# Substitutions in a minibinder against a DUF3263 protein

The target is a DUF3263 domain-containing protein from Actinomycetes.

Target sequence: MNDTDRAILAFENEWWRHSGTKERLIQERFGLSAIRYYQRLNRLLDDPEALATFPSLVNRLLRVRDGRAEQREGAGGTGTGGSETLC

Starting minibinder: SESPKQIKKRLLGELDKFLDKLADKVEKSGLTLSQKADFVAKELKKKREELLKKLEEKRGNFGGDEKLYQKVKNKIIDIVDESIEQLVNFWNN

This is the structural model for those sequences.
Amino acid sequence: MNDTDRAILAFENEWWRHSGTKERLIQERFGLSAIRYYQRLNRLLDDPEALATFPSLVNRLLRVRDGRAEQREGAGGTGTGGSETLC
Amino acid sequence: SESPKQIKKRLLGELDKFLDKLADKVEKSGLTLSQKADFVAKELKKKREELLKKLEEKRGNFGGDEKLYQKVKNKIIDIVDESIEQLVNFWNN
Repeated sequence: MNDTDRAILAFENEWWRHSGTKERLIQERFGLSAIRYYQRLNRLLDDPEALATFPSLVNRLLRVRDGRAEQREGAGGTGTGGSETLC
Repeated sequence: SESPKQIKKRLLGELDKFLDKLADKVEKSGLTLSQKADFVAKELKKKREELLKKLEEKRGNFGGDEKLYQKVKNKIIDIVDESIEQLVNFWNN
């Protein structure tokens, strides 16, 4: 995990405190498009060093990912996103 | 013959290359934020179906291990749908 990866994780934890749009801030700080930023962030969720360094953030983001999977498997009632993936 | 682990790695690698191409296209596009969200969601849904079709073609490589097959299928769906949700929310908010 390099310094840019650490900066991305730190930014995900604190970006909401800055004025301006997230897309503009990402471009200014990292020179990344939104697609490349999230591609890189999602890859970091599988990196053990990222979990060790930012445990609260990574665990929260993993819960979002896992909640999506659980909704696909056992949605109680009508799960809109689950319907599209459960066909 | 290609193992289930190798198939997963190859298909996810194909997704990564597709995301690179999509990023370049959107960056050069001049689209509005809502147009970027609609375009990217549409393209990723198409790619998801393409990847799932390629996975099904390799079902025999799983040796009848239906649990492992579904695990790989769900991983592909999760990554694509996660990307769609994050990017659509990003551009529409």

All structures and binding effects described here are computed, not measured.

## 1. E82W

The predicted verdict on E82W is a greatly improved binder. On the binder's third helix, E82 forms salt bridges with target R65 and R68. Tryptophan gives these up and lies against target Y38, L41, N42, L45, V64 and R65. Covering this largely nonpolar patch with an aromatic ring is probably worth more than the lost charge pairs. E82W joins the baseline, the best design so far.

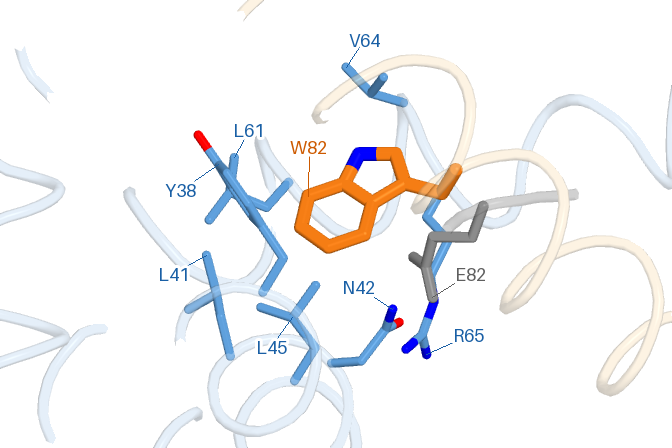
E82W, with the old side chain in gray, the new one in orange and target residues including Y38, L45 and V64 in blue. These views use one predicted model apiece and draw its polar contacts as dashes; the text counts only contacts that most of the models share.

## 2. E85F

E85F is predicted to reduce affinity. One turn further along the helix, E85 forms a salt bridge with target R68, whereas phenylalanine only rests against that arginine. The position seems to suit a polar side chain better than a hydrophobic ring, and E85 stays.

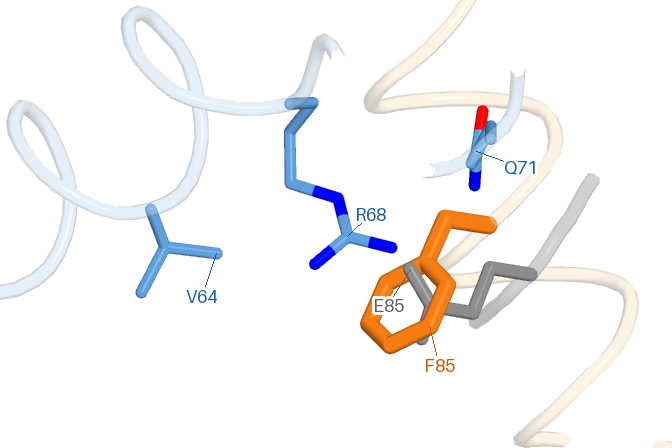
E85F beside target V64, R68 and Q71.

## 3. L87Q

The L87Q variant is expected to bind far worse than the baseline. Leucine, on helix 3, packs against target A34, I35 and Y38, while glutamine keeps only I35. A polar amide is probably a poor match for this hydrophobic surface, so the baseline keeps L87.

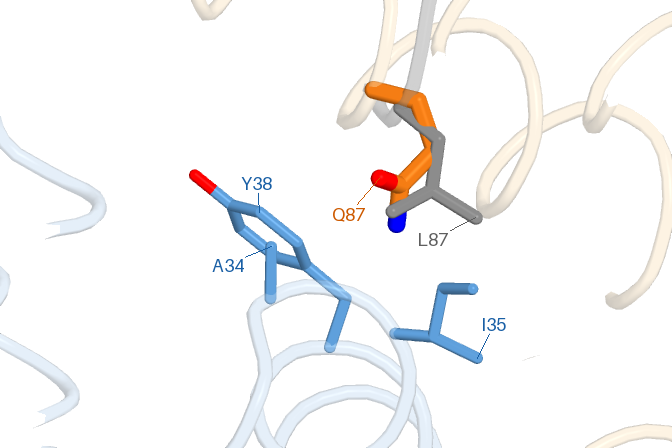
L87Q with target A34, I35 and Y38.

## 4. D78P

The design containing D78P binds about as tightly as the baseline in the prediction. D78, on helix 3, touches target R65 and pairs with R72, but sits near the like charge of D66. Proline keeps only the R65 contact, and binder N74 and I77 lose touch with target E73 and R72, respectively. Relief from repulsion may offset these losses. D78 stays.

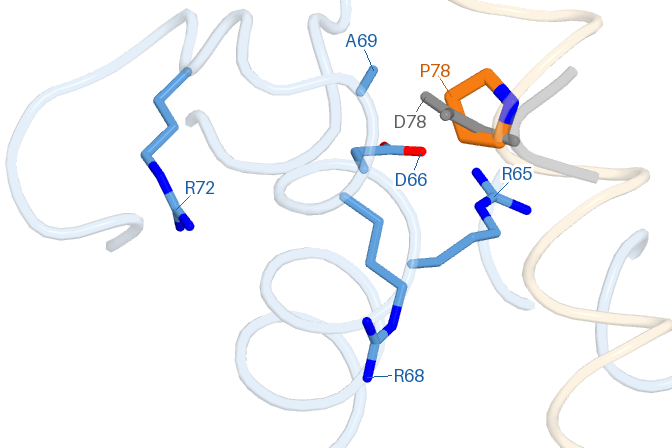
D78P near target R65, D66 and R72.

## 5. K75T

Predicted binding after K75T is worse than the baseline's. This helix 3 lysine forms a salt bridge with target D46, though it also lies near the positive R65. The shorter threonine makes no lasting contact, which suggests that the bridge outweighs the repulsion. K75 is retained.

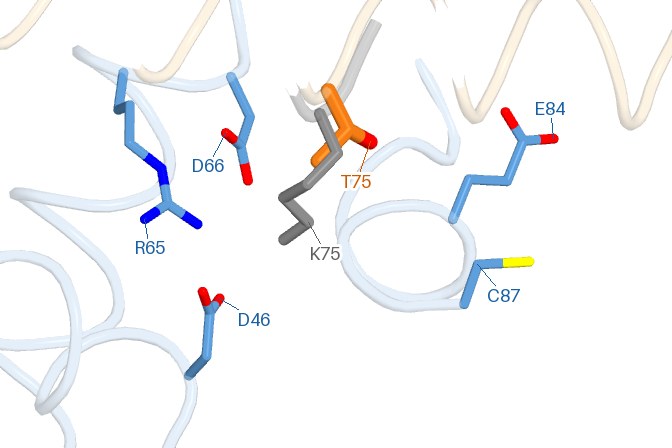
K75T with target D46, R65 and D66.

## 6. S83L

For S83L, the computed verdict is a much better binder. Serine, on helix 3, hydrogen-bonds to target N42, while leucine instead packs against Y38. Binder W82 and L87 also touch that tyrosine, so leucine plausibly completes a hydrophobic cluster around it. The baseline now carries E82W and S83L.

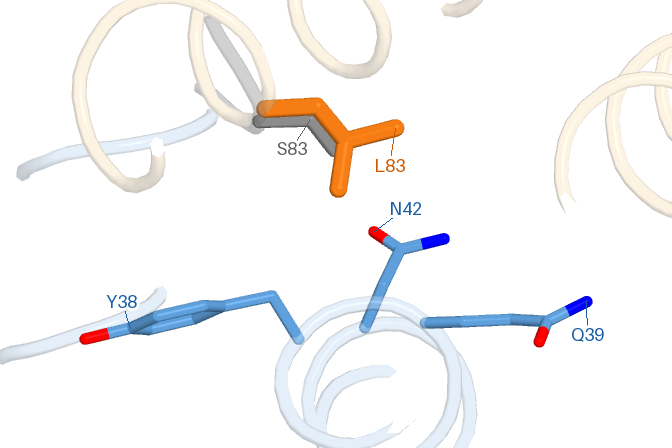
S83L facing target Y38, Q39 and N42.

## 7. I79T

I79T is modelled as affinity-neutral. Isoleucine, on helix 3, leans on target R65, while the smaller threonine only grazes N42 and R65. That packing appears to contribute little, and the baseline is unchanged.

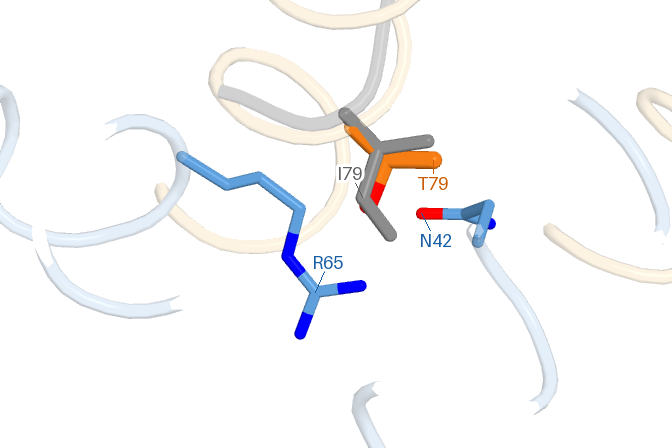
I79T alongside target N42 and R65.

## 8. D78S

The D78S variant is expected to bind about as well as the baseline. Serine merely brushes target R65, D66 and A69. Aspartate's attraction to R72 and its repulsion from D66 both disappear, and the changes may cancel. The substitution is not kept.

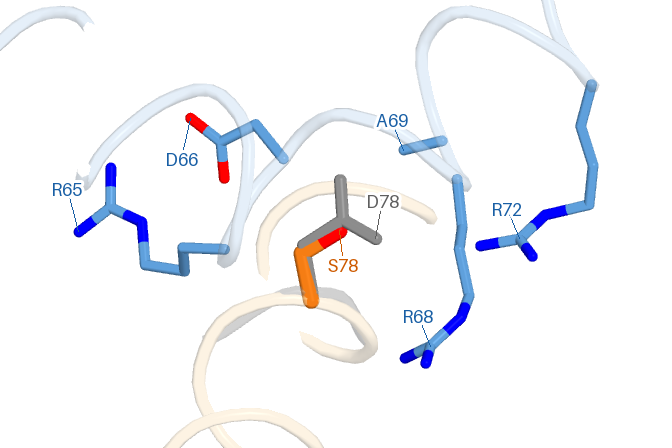
D78S among target R65, D66, A69 and R72.

## 9. D81S

The sequence containing D81S binds with essentially unchanged predicted strength. D81, on helix 3, only skims target R68, and serine has no stable contact, so there is probably little to lose here. D81 remains.

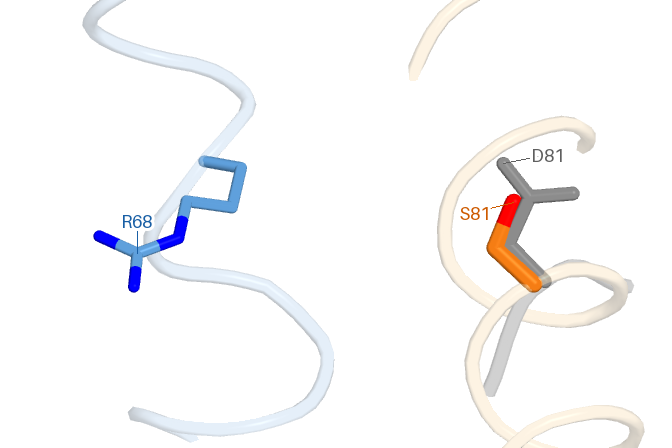
D81S near target R68.

## 10. D24N

Computed binding after D24N is on par with the baseline. On the binder's first helix, a salt bridge to target R36 becomes a hydrogen bond to the same residue. A neutral polar partner seems to serve that arginine about equally well. The baseline keeps D24.

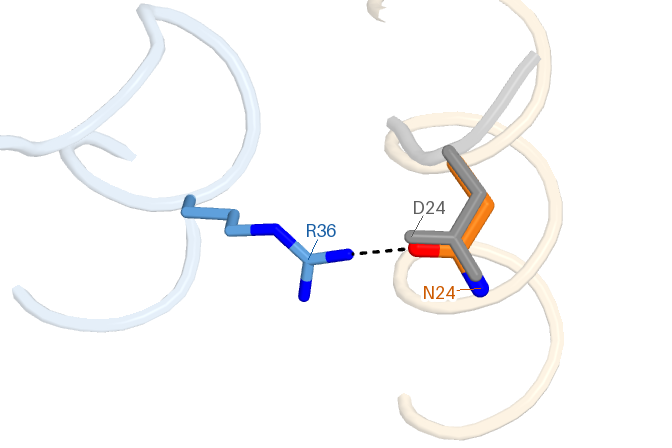
D24N next to target R36.

## 11. D78L

The prediction rates D78L an equivalent binder. Leucine drops the salt bridge to target R72 and the repulsion from D66, and settles against D66 and A69. Meanwhile, binder N74 loses its contacts with target A69 and R72. Gains and losses apparently balance, and D78 stays.

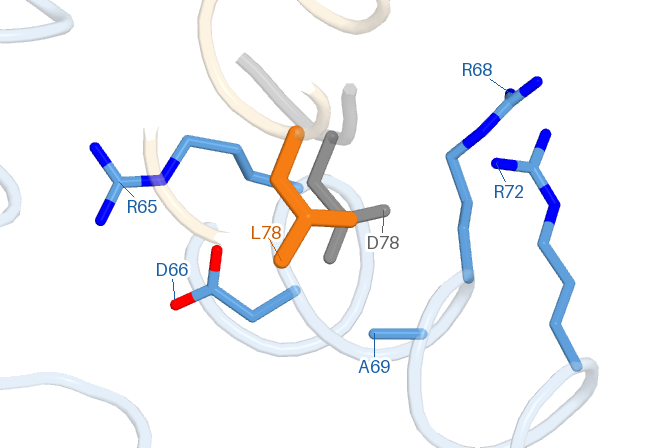
D78L with target D66, A69 and R72.

## 12. W82F

W82F comes out neutral for predicted affinity. Phenylalanine retains target N42, L45, V64 and R65 but no longer reaches Y38 or L41. Elsewhere, binder K36 gains a salt bridge to target E23. A smaller ring seems to cover enough of the patch, though the baseline keeps W82.

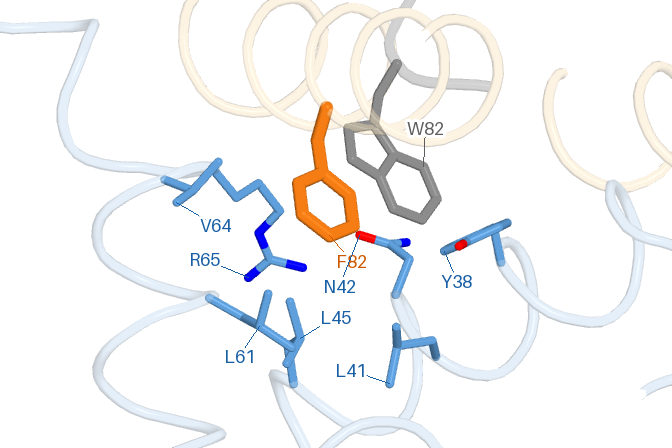
W82F amid target Y38, L41, N42, L45, V64 and R65.

## 13. L19V

The L19V variant is predicted to bind about equally well. L19, on helix 1, touches target I35 and Q39, and valine reaches only Q39. Binder L22 also lets go of target I35, and binder D78 stops packing against target D66. Other binder residues around I35, such as L87, may cushion the loss. L19 is retained.

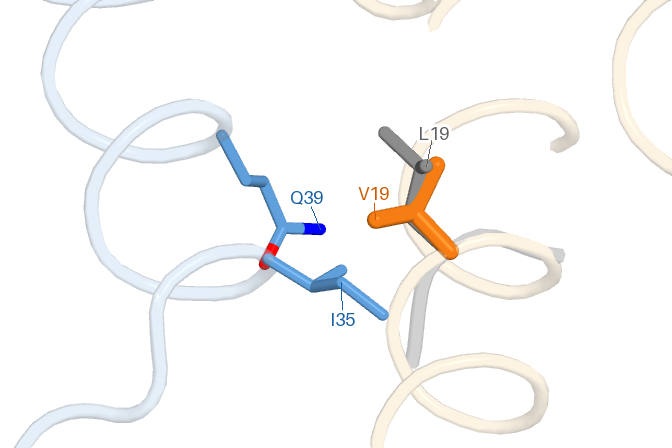
L19V beside target I35 and Q39.

## 14. I77W

The design containing I77W holds the target about as tightly as the baseline in the model. Both side chains pack against target R72 from helix 3. New contacts appear between binder K71 and target L86, and from binder D78 and D81 to target R68. The contacts do not explain why no gain follows. I77 stays.

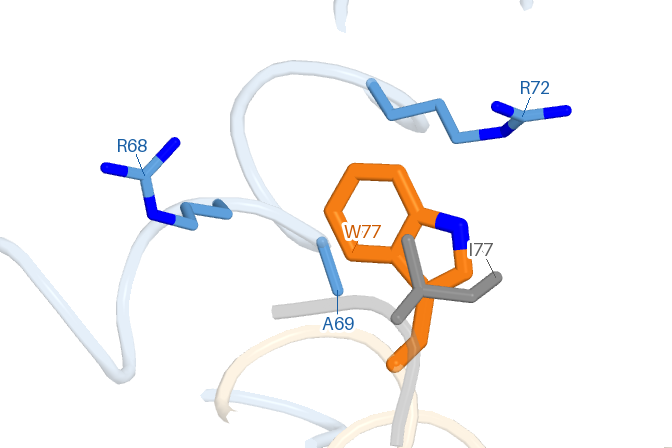
I77W near target R68, A69 and R72.

## 15. F90I

Predicted binding after F90I is better than the baseline's. Near the end of helix 3, isoleucine keeps phenylalanine's contacts with target K22, E23, A34 and Y38 but loses I26. Target E23 also gains a salt bridge from binder K36 and a hydrogen bond from binder W91. The smaller side chain may leave room for these partners to approach. F90I joins E82W and S83L in the baseline.

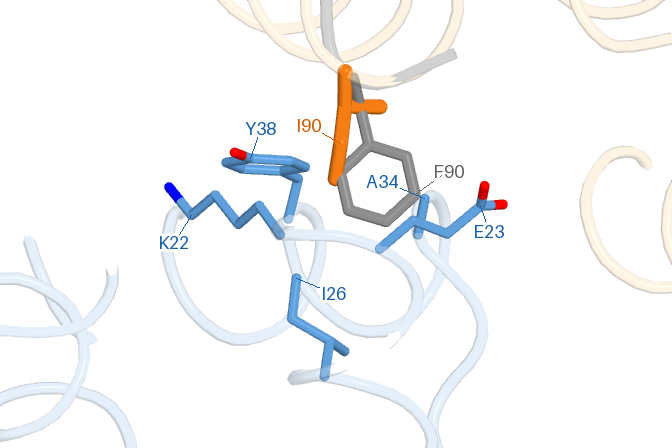
F90I with target K22, E23, I26, A34 and Y38.

## 16. D78R

The computed verdict on D78R is an equivalent binder. Arginine hydrogen-bonds to the backbone of target V64 and R65 and lies along R65 and D66. In exchange, the salt bridge to R72 goes, along with the contacts of binder N74 and I77 around target A69 and R72. The trade looks even, and D78 remains.

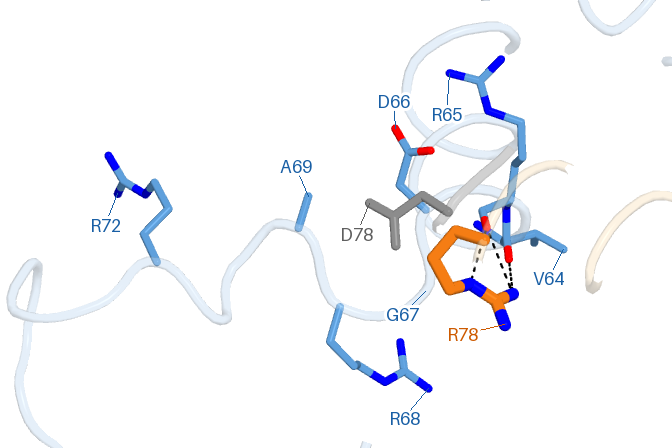
D78R among target V64, R65, D66 and R72.

## 17. E85R

E85R is predicted to be affinity-neutral. The salt bridge to target R68 gives way to neighboring positive charges, but arginine gains a hydrogen bond to the backbone of target V64. Read alongside E85F, this suggests that a polar interaction matters more here than the sign of the charge. The baseline keeps E85.

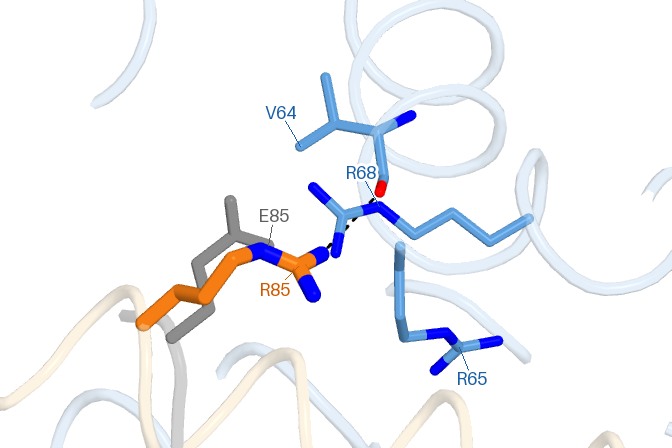
E85R beside target V64, R65 and R68.

## 18. W82Y

The W82Y variant is expected to bind about as well as the baseline. Tyrosine keeps target L45, V64 and R65 while losing Y38, L41 and N42, and binder D78 picks up a contact with target R65. The residues that every aromatic ring touches are probably the heart of this patch. W82 stays.

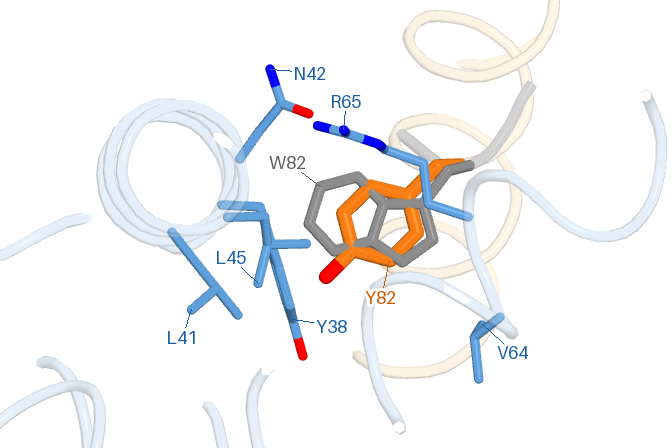
W82Y with target Y38, L45, V64 and R65.

## The best design

The best design combines E82W, S83L and F90I. It is predicted to bind far better than the starting sequence, and its interface is modelled with confidence.

Final sequence: SESPKQIKKRLLGELDKFLDKLADKVEKSGLTLSQKADFVAKELKKKREELLKKLEEKRGNFGGDEKLYQKVKNKIIDIVDWLIEQLVNIWNN

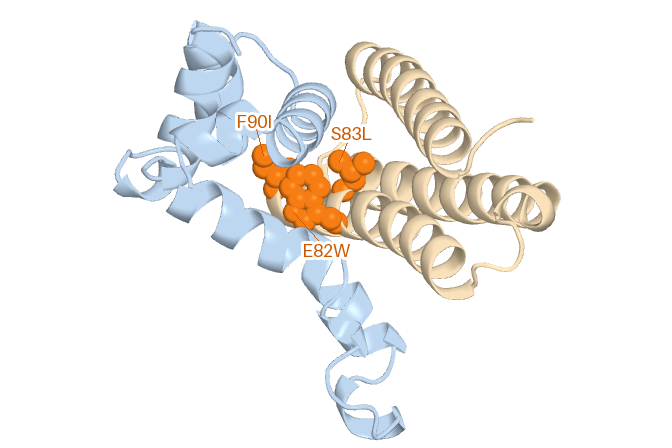
The whole final complex, with the target in pale blue, the binder in pale orange and side chains that differ from the start as orange spheres.

## What this target wants from a binder

The predictions favor a hydrophobic face on binder helix 3. Position 82 wants an aromatic ring against target L45, V64 and R65, with tryptophan, phenylalanine and tyrosine performing alike. Leucines at 83 and 87 together cover target Y38, A34 and I35. At 90, isoleucine is preferred to the bulkier phenylalanine.

Around that face, the predictions favor polar partners: lysine at 75 for target D46, glutamate or arginine at 85 near target R68, and aspartate or asparagine at 24 for target R36. Binder position 78 accepts very different side chains, and 19, 77, 79 and 81 each tolerate the one substitution tried.

The changes to avoid, on these predictions, are a polar residue like glutamine at 87 above all, a hydrophobic ring at 85, and a short, neutral side chain at 75.